# Side-chain replacements in a nanobody designed against the toxin RelE

Target, the bacterial addiction module toxin RelE: MYQIFRTTSFKKDYKKLSQKNKNILKELIIKLANNETLEEKYKDHKLIGDYLGCRECHVKPDLLLIYRIDNQVLELALVRIGNHSDLF

Starting nanobody (VHH): DVQLVESGGGLVQPGGSLRLSCAASGRIFIIIEMGWFRQAPGKEREFIGAIDWNTGSTYYALSEKGRFTISRDNSKNTLYLQMNSLRPEDTAVYYCAAAILGISDESDVDYWGQGTLVTVSS

Folding the sequences together gives this model.
């Protein structure tokens, strides 16, 4: 199980989400915190470049979560949430 | 899967102090923020403040700043609200709240306690 942390950017991103998208995101965050294997629909993968060390998954086709896992300290850091043009 | 139980409410004289407790149990590892709301008779529920469970960082509604202090005891999974200089206007049912991703208003709250009544009267 992972302890959850949020970046300042994630907090700002999160406030902009609709309640429906917030609820969908919460379901995914619970799975990640439990170290569950994600279903293929989430298209979970590593990032490179400016987000080196982070992963991205698709909360829904136009809503992306950028996150990081540190297995040394069992932390899940939520880095960004939004559509592709906002995050890249 | 997360349960919140408030305690510590009761009758207190104006100018007095009271500490409320909220014991959390169940799948509490998913909770990022906990906080307090209150609802006075005939009014809408209002936000008091919240604490980041992992960092201990607190923030408060502007109207409550200075008299109320939020704290936690991680070893007991318990949230506290210390209320000082109480006034009759503080009479309300006080609710413990927990959120998976944070609290900006009551729509963000994922889990509520049953409430504990605080009455400030002579």
């Amino acid at each position: 199980m992972y302890q959850i942390f949020r970046t300042t950017s994630f907090k700002k991103d999160y406030k902009k989400l609709s309640q429906k998208n917030k609820n969908i995101l919460k379901e995914l965050i619970i799975k990640l915190a439990n170290n569950e294997t994600l279903e293929e629909k989430y298209k979970d993968h590593k990032l490179i470049g400016d987000y080196l060390g982070c992963r991205e998954c698709h909360v829904k086709p136009d809503l992306l979560l950028i996150y990081r896992i540190d297995n040394q300290v069992l932390e899940l850091a939520l880095v960004r949430i939004g559509n592709h043009s906002d995050l890249f | 899967d997360v349960q919140l139980v408030e305690s510590g409410g009761g009758l207190v004289q104006p100018g007095g102090s009271l500490r409320l407790s909220c014991a959390a149990s169940g799948r509490i590892f998913i909770i990022i923020e906990m906080g307090w709301f209150r609802q006075a008779p005939g009014k809408e529920r209002e936000f008091i403040g919240a604490i980041d469970w992992n960092t201990g960082s607190t923030y408060y509604a502007l109207s409550e700043k200075g008299r109320f202090t939020i704290s936690r005891d991680n070893s007991k999974n318990t949230l506290y609200l210390q209320m000082n200089s109480l006034r009759p206007e503080d009479t309300a049912v006080y609710y413990c709240a927990a959120a998976i991703l944070g609290i900006s208003d009551e729509s963000d709250v994922d889990y509520w306690g049953q409430g504990t009544l605080v009455t400030v009267s002579s």

The site on RelE combines a strand running from Gln3 to Arg6 with neighbouring helices that present hydrophobic residues and lysines. In the starting complex, the binder's CDR1 and CDR2 meet the strand, while CDR3 lies against the helices. Residues are numbered sequentially along each chain, without an antibody numbering scheme.

All structures and outcomes here are computed, and none is measured. Each candidate is built on and compared with the baseline, the best design up to that point.

## Contacts across the three loops

The first candidate has valine in place of Ile32, phenylalanine in place of Asn54, leucine in place of Ile100 and tyrosine in place of Leu101. Ile32 rests on target Ile4 and Arg6, Asn54 hydrogen-bonds to the Ile4 backbone, and Ile100 meets target Lys26. Leu101 sits among target Tyr14, Leu25, Lys26 and Ile29. With these replacements introduced, predicted affinity falls sharply. No reliable binding geometry emerges; the added aromatic rings may crowd the interface.

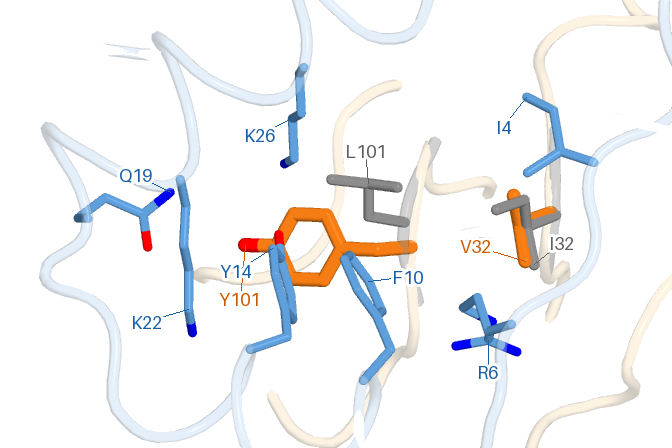
Tyrosine in place of Leu101 and valine in place of Ile32 are overlaid on the baseline pose near target Ile4, Arg6, Tyr14 and Lys26, with old side chains gray, new ones orange and target residues blue. Dashes in these pictures mark polar contacts in a single prediction; only those that persist from model to model count as bonds in the text.

The next candidate has tyrosine in place of Phe29, which lies against target Met1, Ala33 and Asn34. In predicted binding, this leaves the nanobody about on par with the baseline, which is kept. Tyr29 gains a hydrogen bond to Asn34 but loses Ala33, changes that may offset each other.

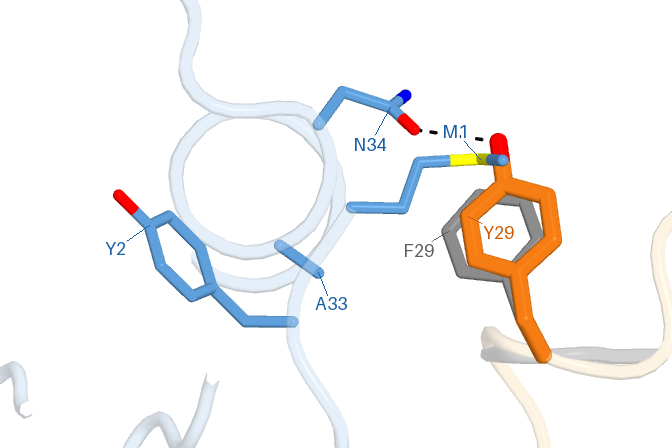
Tyrosine in place of Phe29 is shown beside target Met1, Tyr2, Ala33 and Asn34.

Tyrosine in place of Phe29 is then combined with tyrosine in place of Glu33, isoleucine in place of Ser107 and asparagine in place of Asp110. Glu33 and Asp110 form salt bridges with target Arg6 and Lys26, respectively, and Ser107 grazes target Gln19. The prediction is a much worse binder. Its placement is uncertain, but the removal of both acidic partners is a plausible cause.

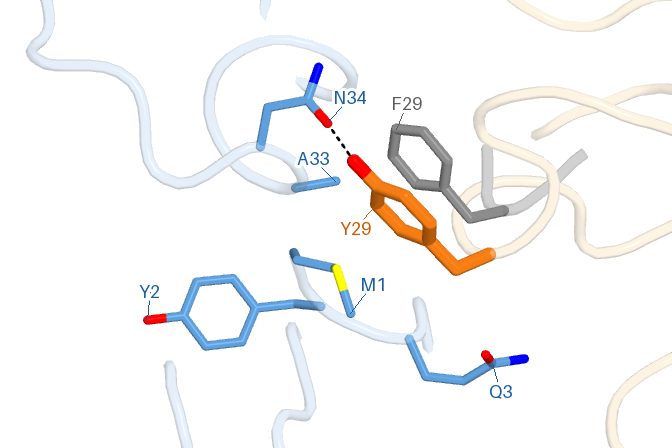
Tyrosine in place of Phe29 appears with target Met1, Gln3, Ala33 and Asn34.

Another candidate carries aspartate in place of Phe29, proline in place of Asp52 and glutamate in place of Asp110. Phe29 covers target Met1, while Asp52 and Asp110 pair with target Arg6 and Lys26. With these replacements, computed affinity falls. The complex cannot be modelled confidently, although proline cannot supply a salt bridge and might also distort CDR2.

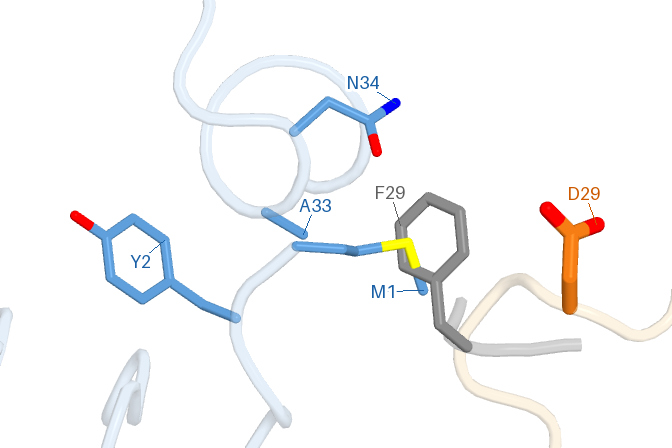
Aspartate in place of Phe29 is drawn with target Met1, Tyr2, Ala33 and Asn34.

Next come glutamine in place of Phe29, tryptophan in place of Asn54, tyrosine in place of Leu101 and glutamine in place of Asp108. On the target, the original residues engage the Met1 patch, the strand, the hydrophobic pocket by Tyr14 and the charge of Lys22, respectively. The set is expected to make binding far inferior to the baseline's. With no dependable structure, the loss cannot be assigned to any one replacement.

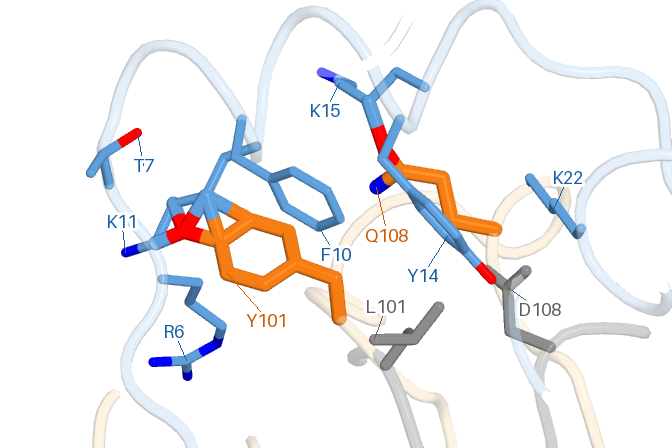
Tyrosine in place of Leu101 and glutamine in place of Asp108 are shown with target Arg6, Phe10, Tyr14 and Lys22.

## CDR1 at the strand and CDR3 at the lysines

The following candidate has asparagine in place of Phe29, valine in place of Ile32 and glycine in place of Asp108. Phe29 contacts target Met1, Ala33 and Asn34, Ile32 contacts target Ile4 and Arg6, and Asp108 pairs with target Lys22. The computed result is a better binder, and all three replacements enter the baseline. Asn29 keeps Met1 and hydrogen-bonds to the backbone of target Tyr2. Val32 retains both neighbours, while Gly108 gives up the salt bridge. The new hydrogen bond may help, but its effect is not isolated.

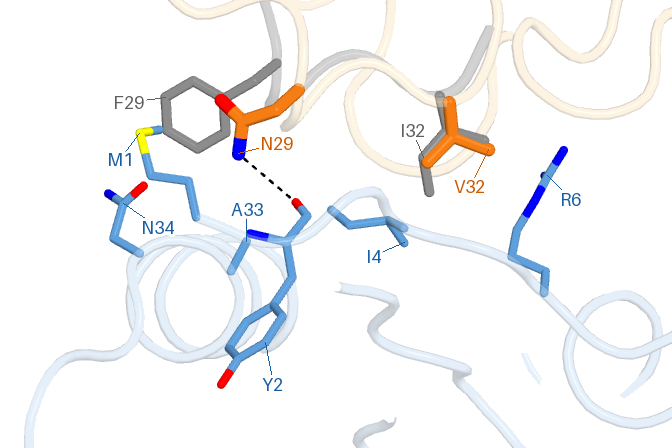
Asparagine in place of Phe29 and valine in place of Ile32 appear with target Met1, Tyr2, Ile4 and Arg6.

Asparagine in place of Asp110 neutralizes a side chain that lies against target Lys26 and pairs with its charge. With this replacement, predicted affinity falls. Asn110 only brushes the lysine. Because the two side chains are nearly the same size, the lost salt bridge is the likely reason.

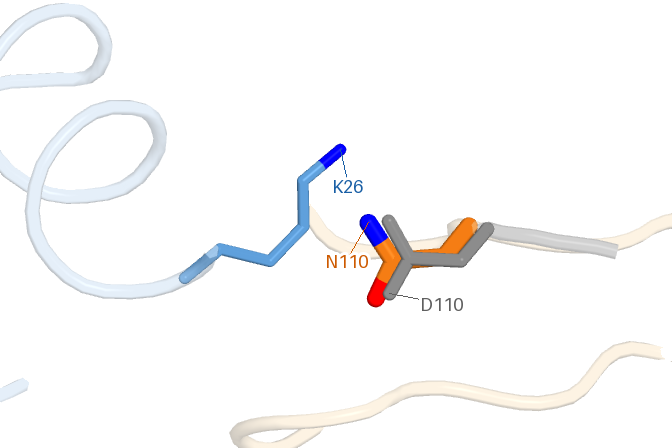
Asparagine in place of Asp110 is shown with target Lys26.

Glycine in place of Val32 removes a side chain that rests on target Ile4 and Arg6. In modelled binding, this makes the candidate superior, and it becomes the baseline. The Gly32 backbone hydrogen-bonds to Arg6. Elsewhere, binder Asn29 gains a main-chain hydrogen bond with the Ile4 backbone, and binder Leu101 reaches target Phe10. The gain probably reflects a reseating of CDR1 that improves hydrogen bonding along the strand.

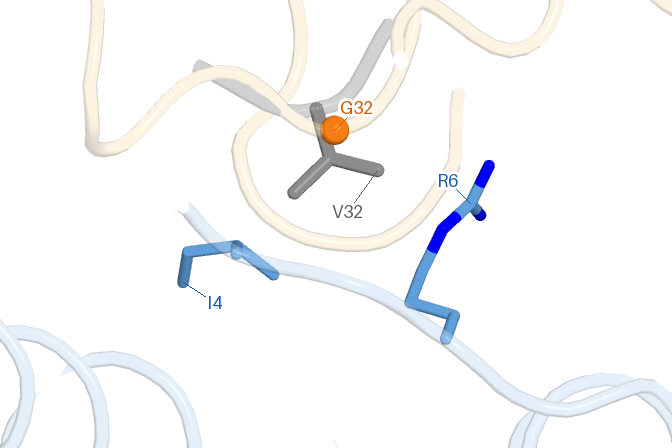
Glycine in place of Val32 is drawn beside target Ile4 and Arg6.

## Around target Arg6 and the helical face

The next candidate has alanine in place of Gly32, histidine in place of Glu33, asparagine in place of Asp52 and serine in place of Asn54. The first three original residues all engage target Arg6, with Asp52 also pairing with target Lys11, while Asn54 contacts target Ile4 and Phe5. The prediction is a far worse binder. No trustworthy pose is found, possibly because Arg6 loses both of its acidic partners.

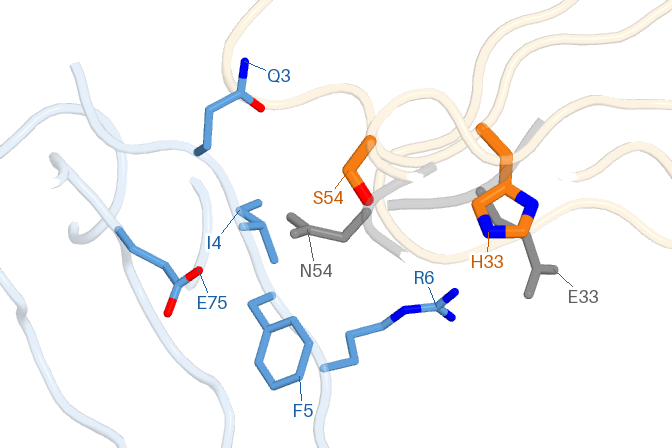
Serine in place of Asn54 and histidine in place of Glu33 appear with target Gln3, Ile4, Phe5 and Arg6.

Lysine in place of Gly32 is then joined by aspartate in place of Ile100 and valine in place of Leu101. In the baseline, Gly32 bonds to target Arg6, Ile100 leans on target Ile30, and Leu101 occupies the pocket. With these changes, computed affinity drops steeply. The new contacts are unresolved, but a positive charge near arginine, an acid against a nonpolar surface and a shorter pocket residue could each contribute.

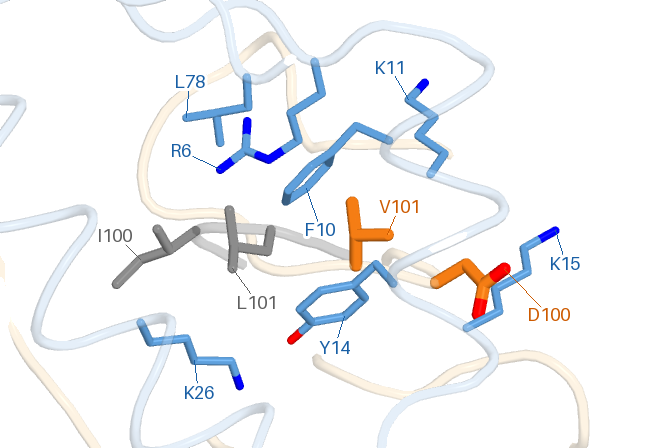
Valine in place of Leu101 and aspartate in place of Ile100 are shown with target Arg6, Phe10, Tyr14 and Lys26.

Glutamate in place of Asp110, now alone, lengthens the partner of target Lys26 by one methylene group. This is predicted to make binding inferior to the baseline's. Glu110 keeps both the packing and the salt bridge, so the local contacts do not explain the result. Binder Asn54 loses its hydrogen bond to the backbone of target Ile4, suggesting that the longer side chain may shift the nanobody.

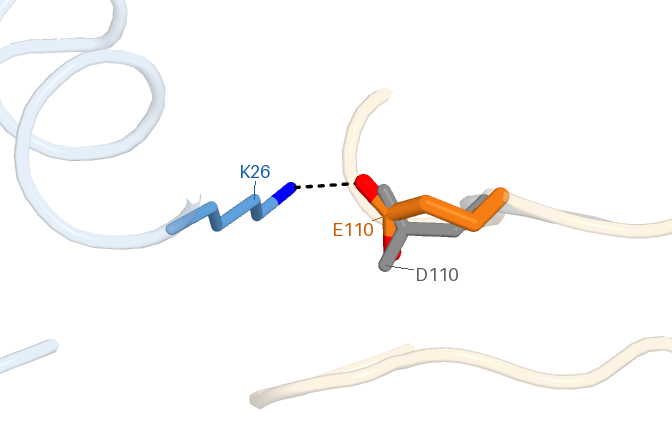
Glutamate in place of Asp110 is drawn with target Lys26.

Another candidate carries tryptophan in place of Gly32, glycine in place of Asn54, glutamine in place of Leu101 and isoleucine in place of Ser107. Gly32, Asn54 and Ser107 hydrogen-bond to target Arg6, Ile4 and Gln19, respectively, and Leu101 fills the pocket. The modelled outcome is a much worse binder, with no well-defined orientation. Bulk against the strand and a polar amide in the pocket are possible causes.

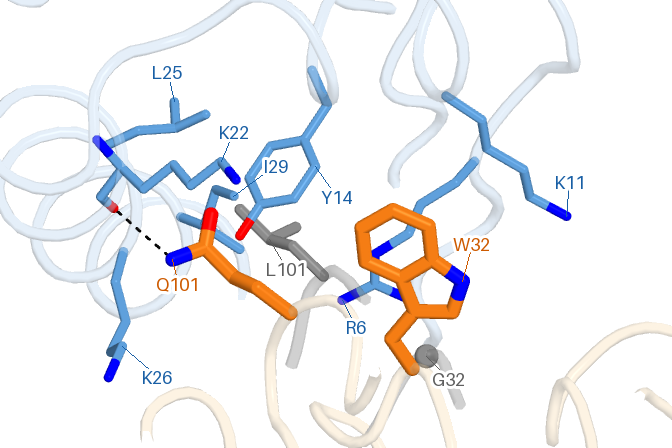
Glutamine in place of Leu101 and tryptophan in place of Gly32 appear with target Arg6, Tyr14, Leu25 and Ile29.

Next are threonine in place of Asp52, leucine in place of Ile100 and aspartate in place of Leu101. Asp52 bridges target Arg6 and Lys11, Ile100 touches target Ile30, and Leu101 lies among the pocket's side chains. With these replacements, predicted affinity falls greatly. Although the geometry is unreliable, lost salt bridges and the cost of burying a carboxylate would both fit the result.

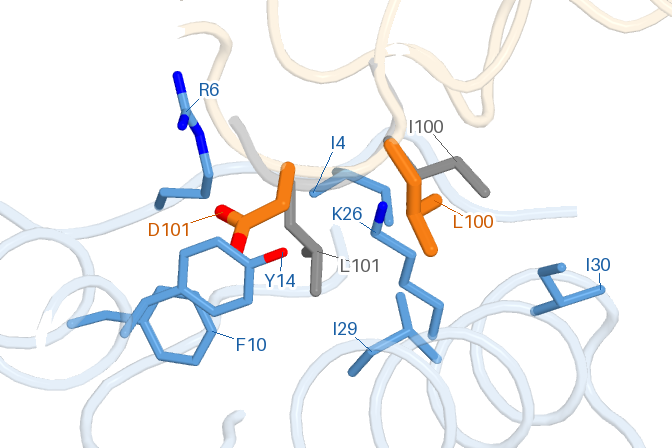
Aspartate in place of Leu101 and leucine in place of Ile100 are overlaid on the baseline pose near target Phe10, Tyr14, Ile29 and Ile30.

## The rim of the site and the pocket

The following candidate has methionine in place of Arg27, isoleucine in place of Asn29, leucine in place of binder Ile30 and aspartate in place of Gly108. Arg27 hydrogen-bonds to target Asn34, Asn29 to target Tyr2 and Ile4, and the Gly108 backbone to target Lys26. Binder Ile30 only skims target Ile4 and Ala33. In expected binding, the candidate is roughly level with the baseline, which stays. The three new CDR1 residues gather on target Met1, and Asp108 regains its salt bridge with target Lys22. These contacts may just compensate for the hydrogen bonds that CDR1 loses.

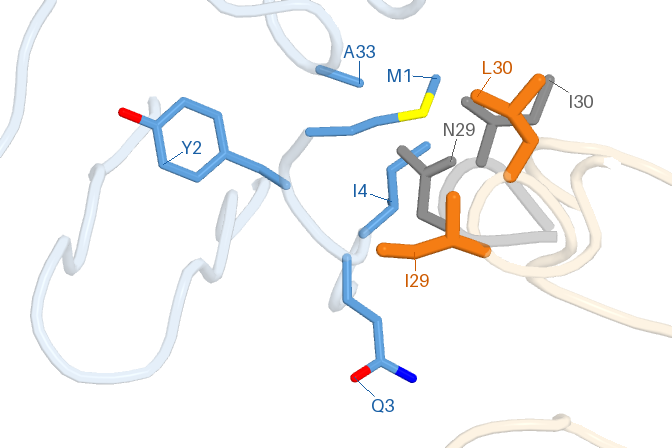
Isoleucine in place of Asn29 and leucine in place of binder Ile30 are shown with target Met1, Tyr2, Gln3 and Ile4.

Glutamate in place of Ser104 alters a CDR3 residue that has no persistent contact with RelE. The prediction is a better binder, and the replacement is carried forward. Glu104 forms a salt bridge with target Lys22, and binder Thr55 comes to rest on target Phe5. Supplying an acid to this lysine-rich surface probably accounts for the gain.

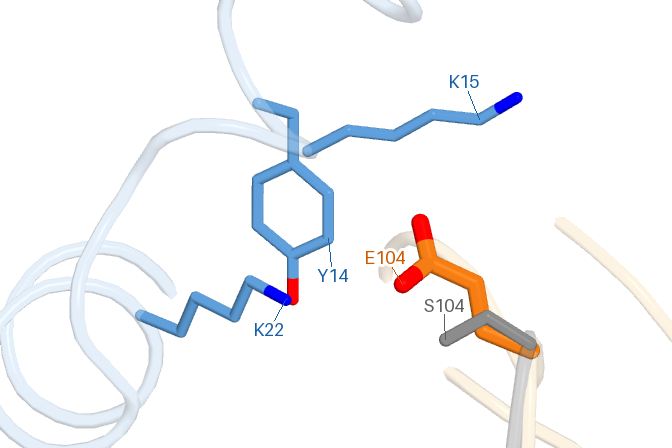
Glutamate in place of Ser104 is drawn with target Tyr14, Lys15 and Lys22.

The next candidate combines glycine in place of Asn29, threonine in place of Gly32, aspartate in place of Thr55 and aspartate in place of Gly108. Asn29 engages target Met1, Tyr2 and Ile4, Gly32 bonds to target Arg6, Thr55 touches target Phe5, and Gly108 grazes target Lys26. With these introduced, computed affinity rises, and all four join the baseline. Gly29 preserves the main-chain bond to Ile4, while Thr32 both lies against Ile4 and Arg6 and hydrogen-bonds to the arginine. Asp55 and Asp108 form salt bridges with target Lys11 and Lys22. Better charge complementarity and threonine's dual role may both help, but their contributions cannot be separated.

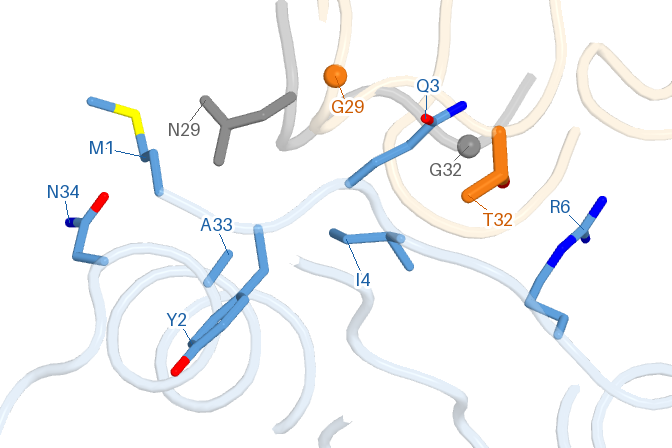
Glycine in place of Asn29 and threonine in place of Gly32 appear with target Met1, Tyr2, Ile4 and Arg6.

Tyrosine in place of Leu101 is then tested alone. The leucine contacts target Phe10, Tyr14, Leu25 and Lys26, and its backbone hydrogen-bonds to target Arg6. In predicted binding, the candidate is far inferior to the baseline. No confident arrangement results, and the pocket probably cannot accommodate the larger, more polar ring. This replacement might also have been enough to impair the two earlier candidates that contain it.

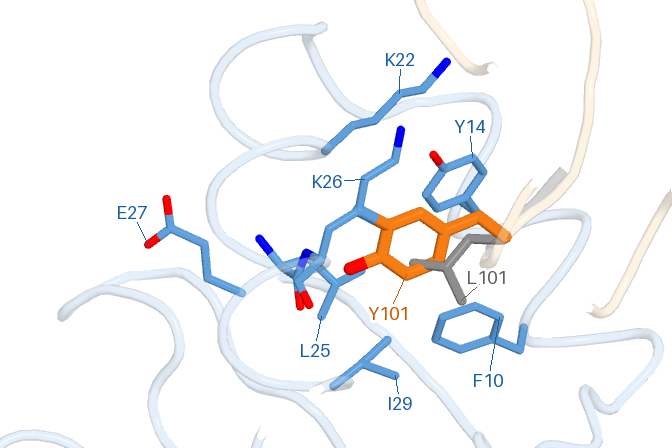
Tyrosine in place of Leu101 is shown with target Phe10, Tyr14, Leu25, Lys26 and Ile29.

## The whole interface

The best design overall is: DVQLVESGGGLVQPGGSLRLSCAASGRIGIITEMGWFRQAPGKEREFIGAIDWNDGSTYYALSEKGRFTISRDNSKNTLYLQMNSLRPEDTAVYYCAAAILGIEDESDVDYWGQGTLVTVSS

Relative to the start, it has glycine in place of Phe29, threonine in place of Ile32, aspartate in place of Thr55 and glutamate in place of Ser104. It is predicted to bind far better, and its interface is modelled with confidence. In this complex, binder Asp108 pairs with target Lys22, and binder Glu104 now lies against target Lys15.

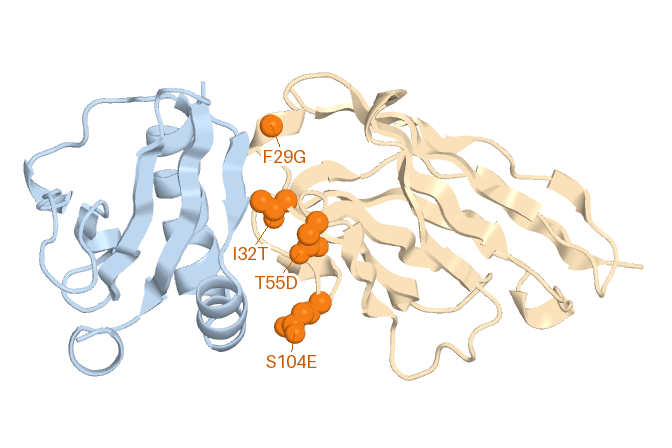
The whole final complex shows the target in pale blue and the binder in pale orange, with side chains that differ from the start as orange spheres.

The predictions favor a hydrophobic anchor surrounded by acidic residues. Leucine at binder position 101 supplies the anchor, with Ile100 beside it on target Ile30. Every candidate that replaces this leucine is predicted to bind far worse, although only tyrosine is tested alone. Around it, binder Glu33 and Asp52 meet target Arg6, and binder Asp52, Asp55, Glu104, Asp108 and Asp110 face the target's lysines. The evidence is most direct for glutamate at 104 and for aspartate at 110, where both charge and length appear to matter.

Along the strand, the predictions favor a hydrogen bond from binder position 32 to target Arg6, made by glycine or threonine, and backbone pairing at binder position 29, which needs no large side chain. They argue against tyrosine at 101 and against neutralizing or lengthening Asp110. Less directly, from combined replacements, they also disfavor polar or shorter residues at 101, very large residues at 32 and 54, and removal of the acids around target Arg6.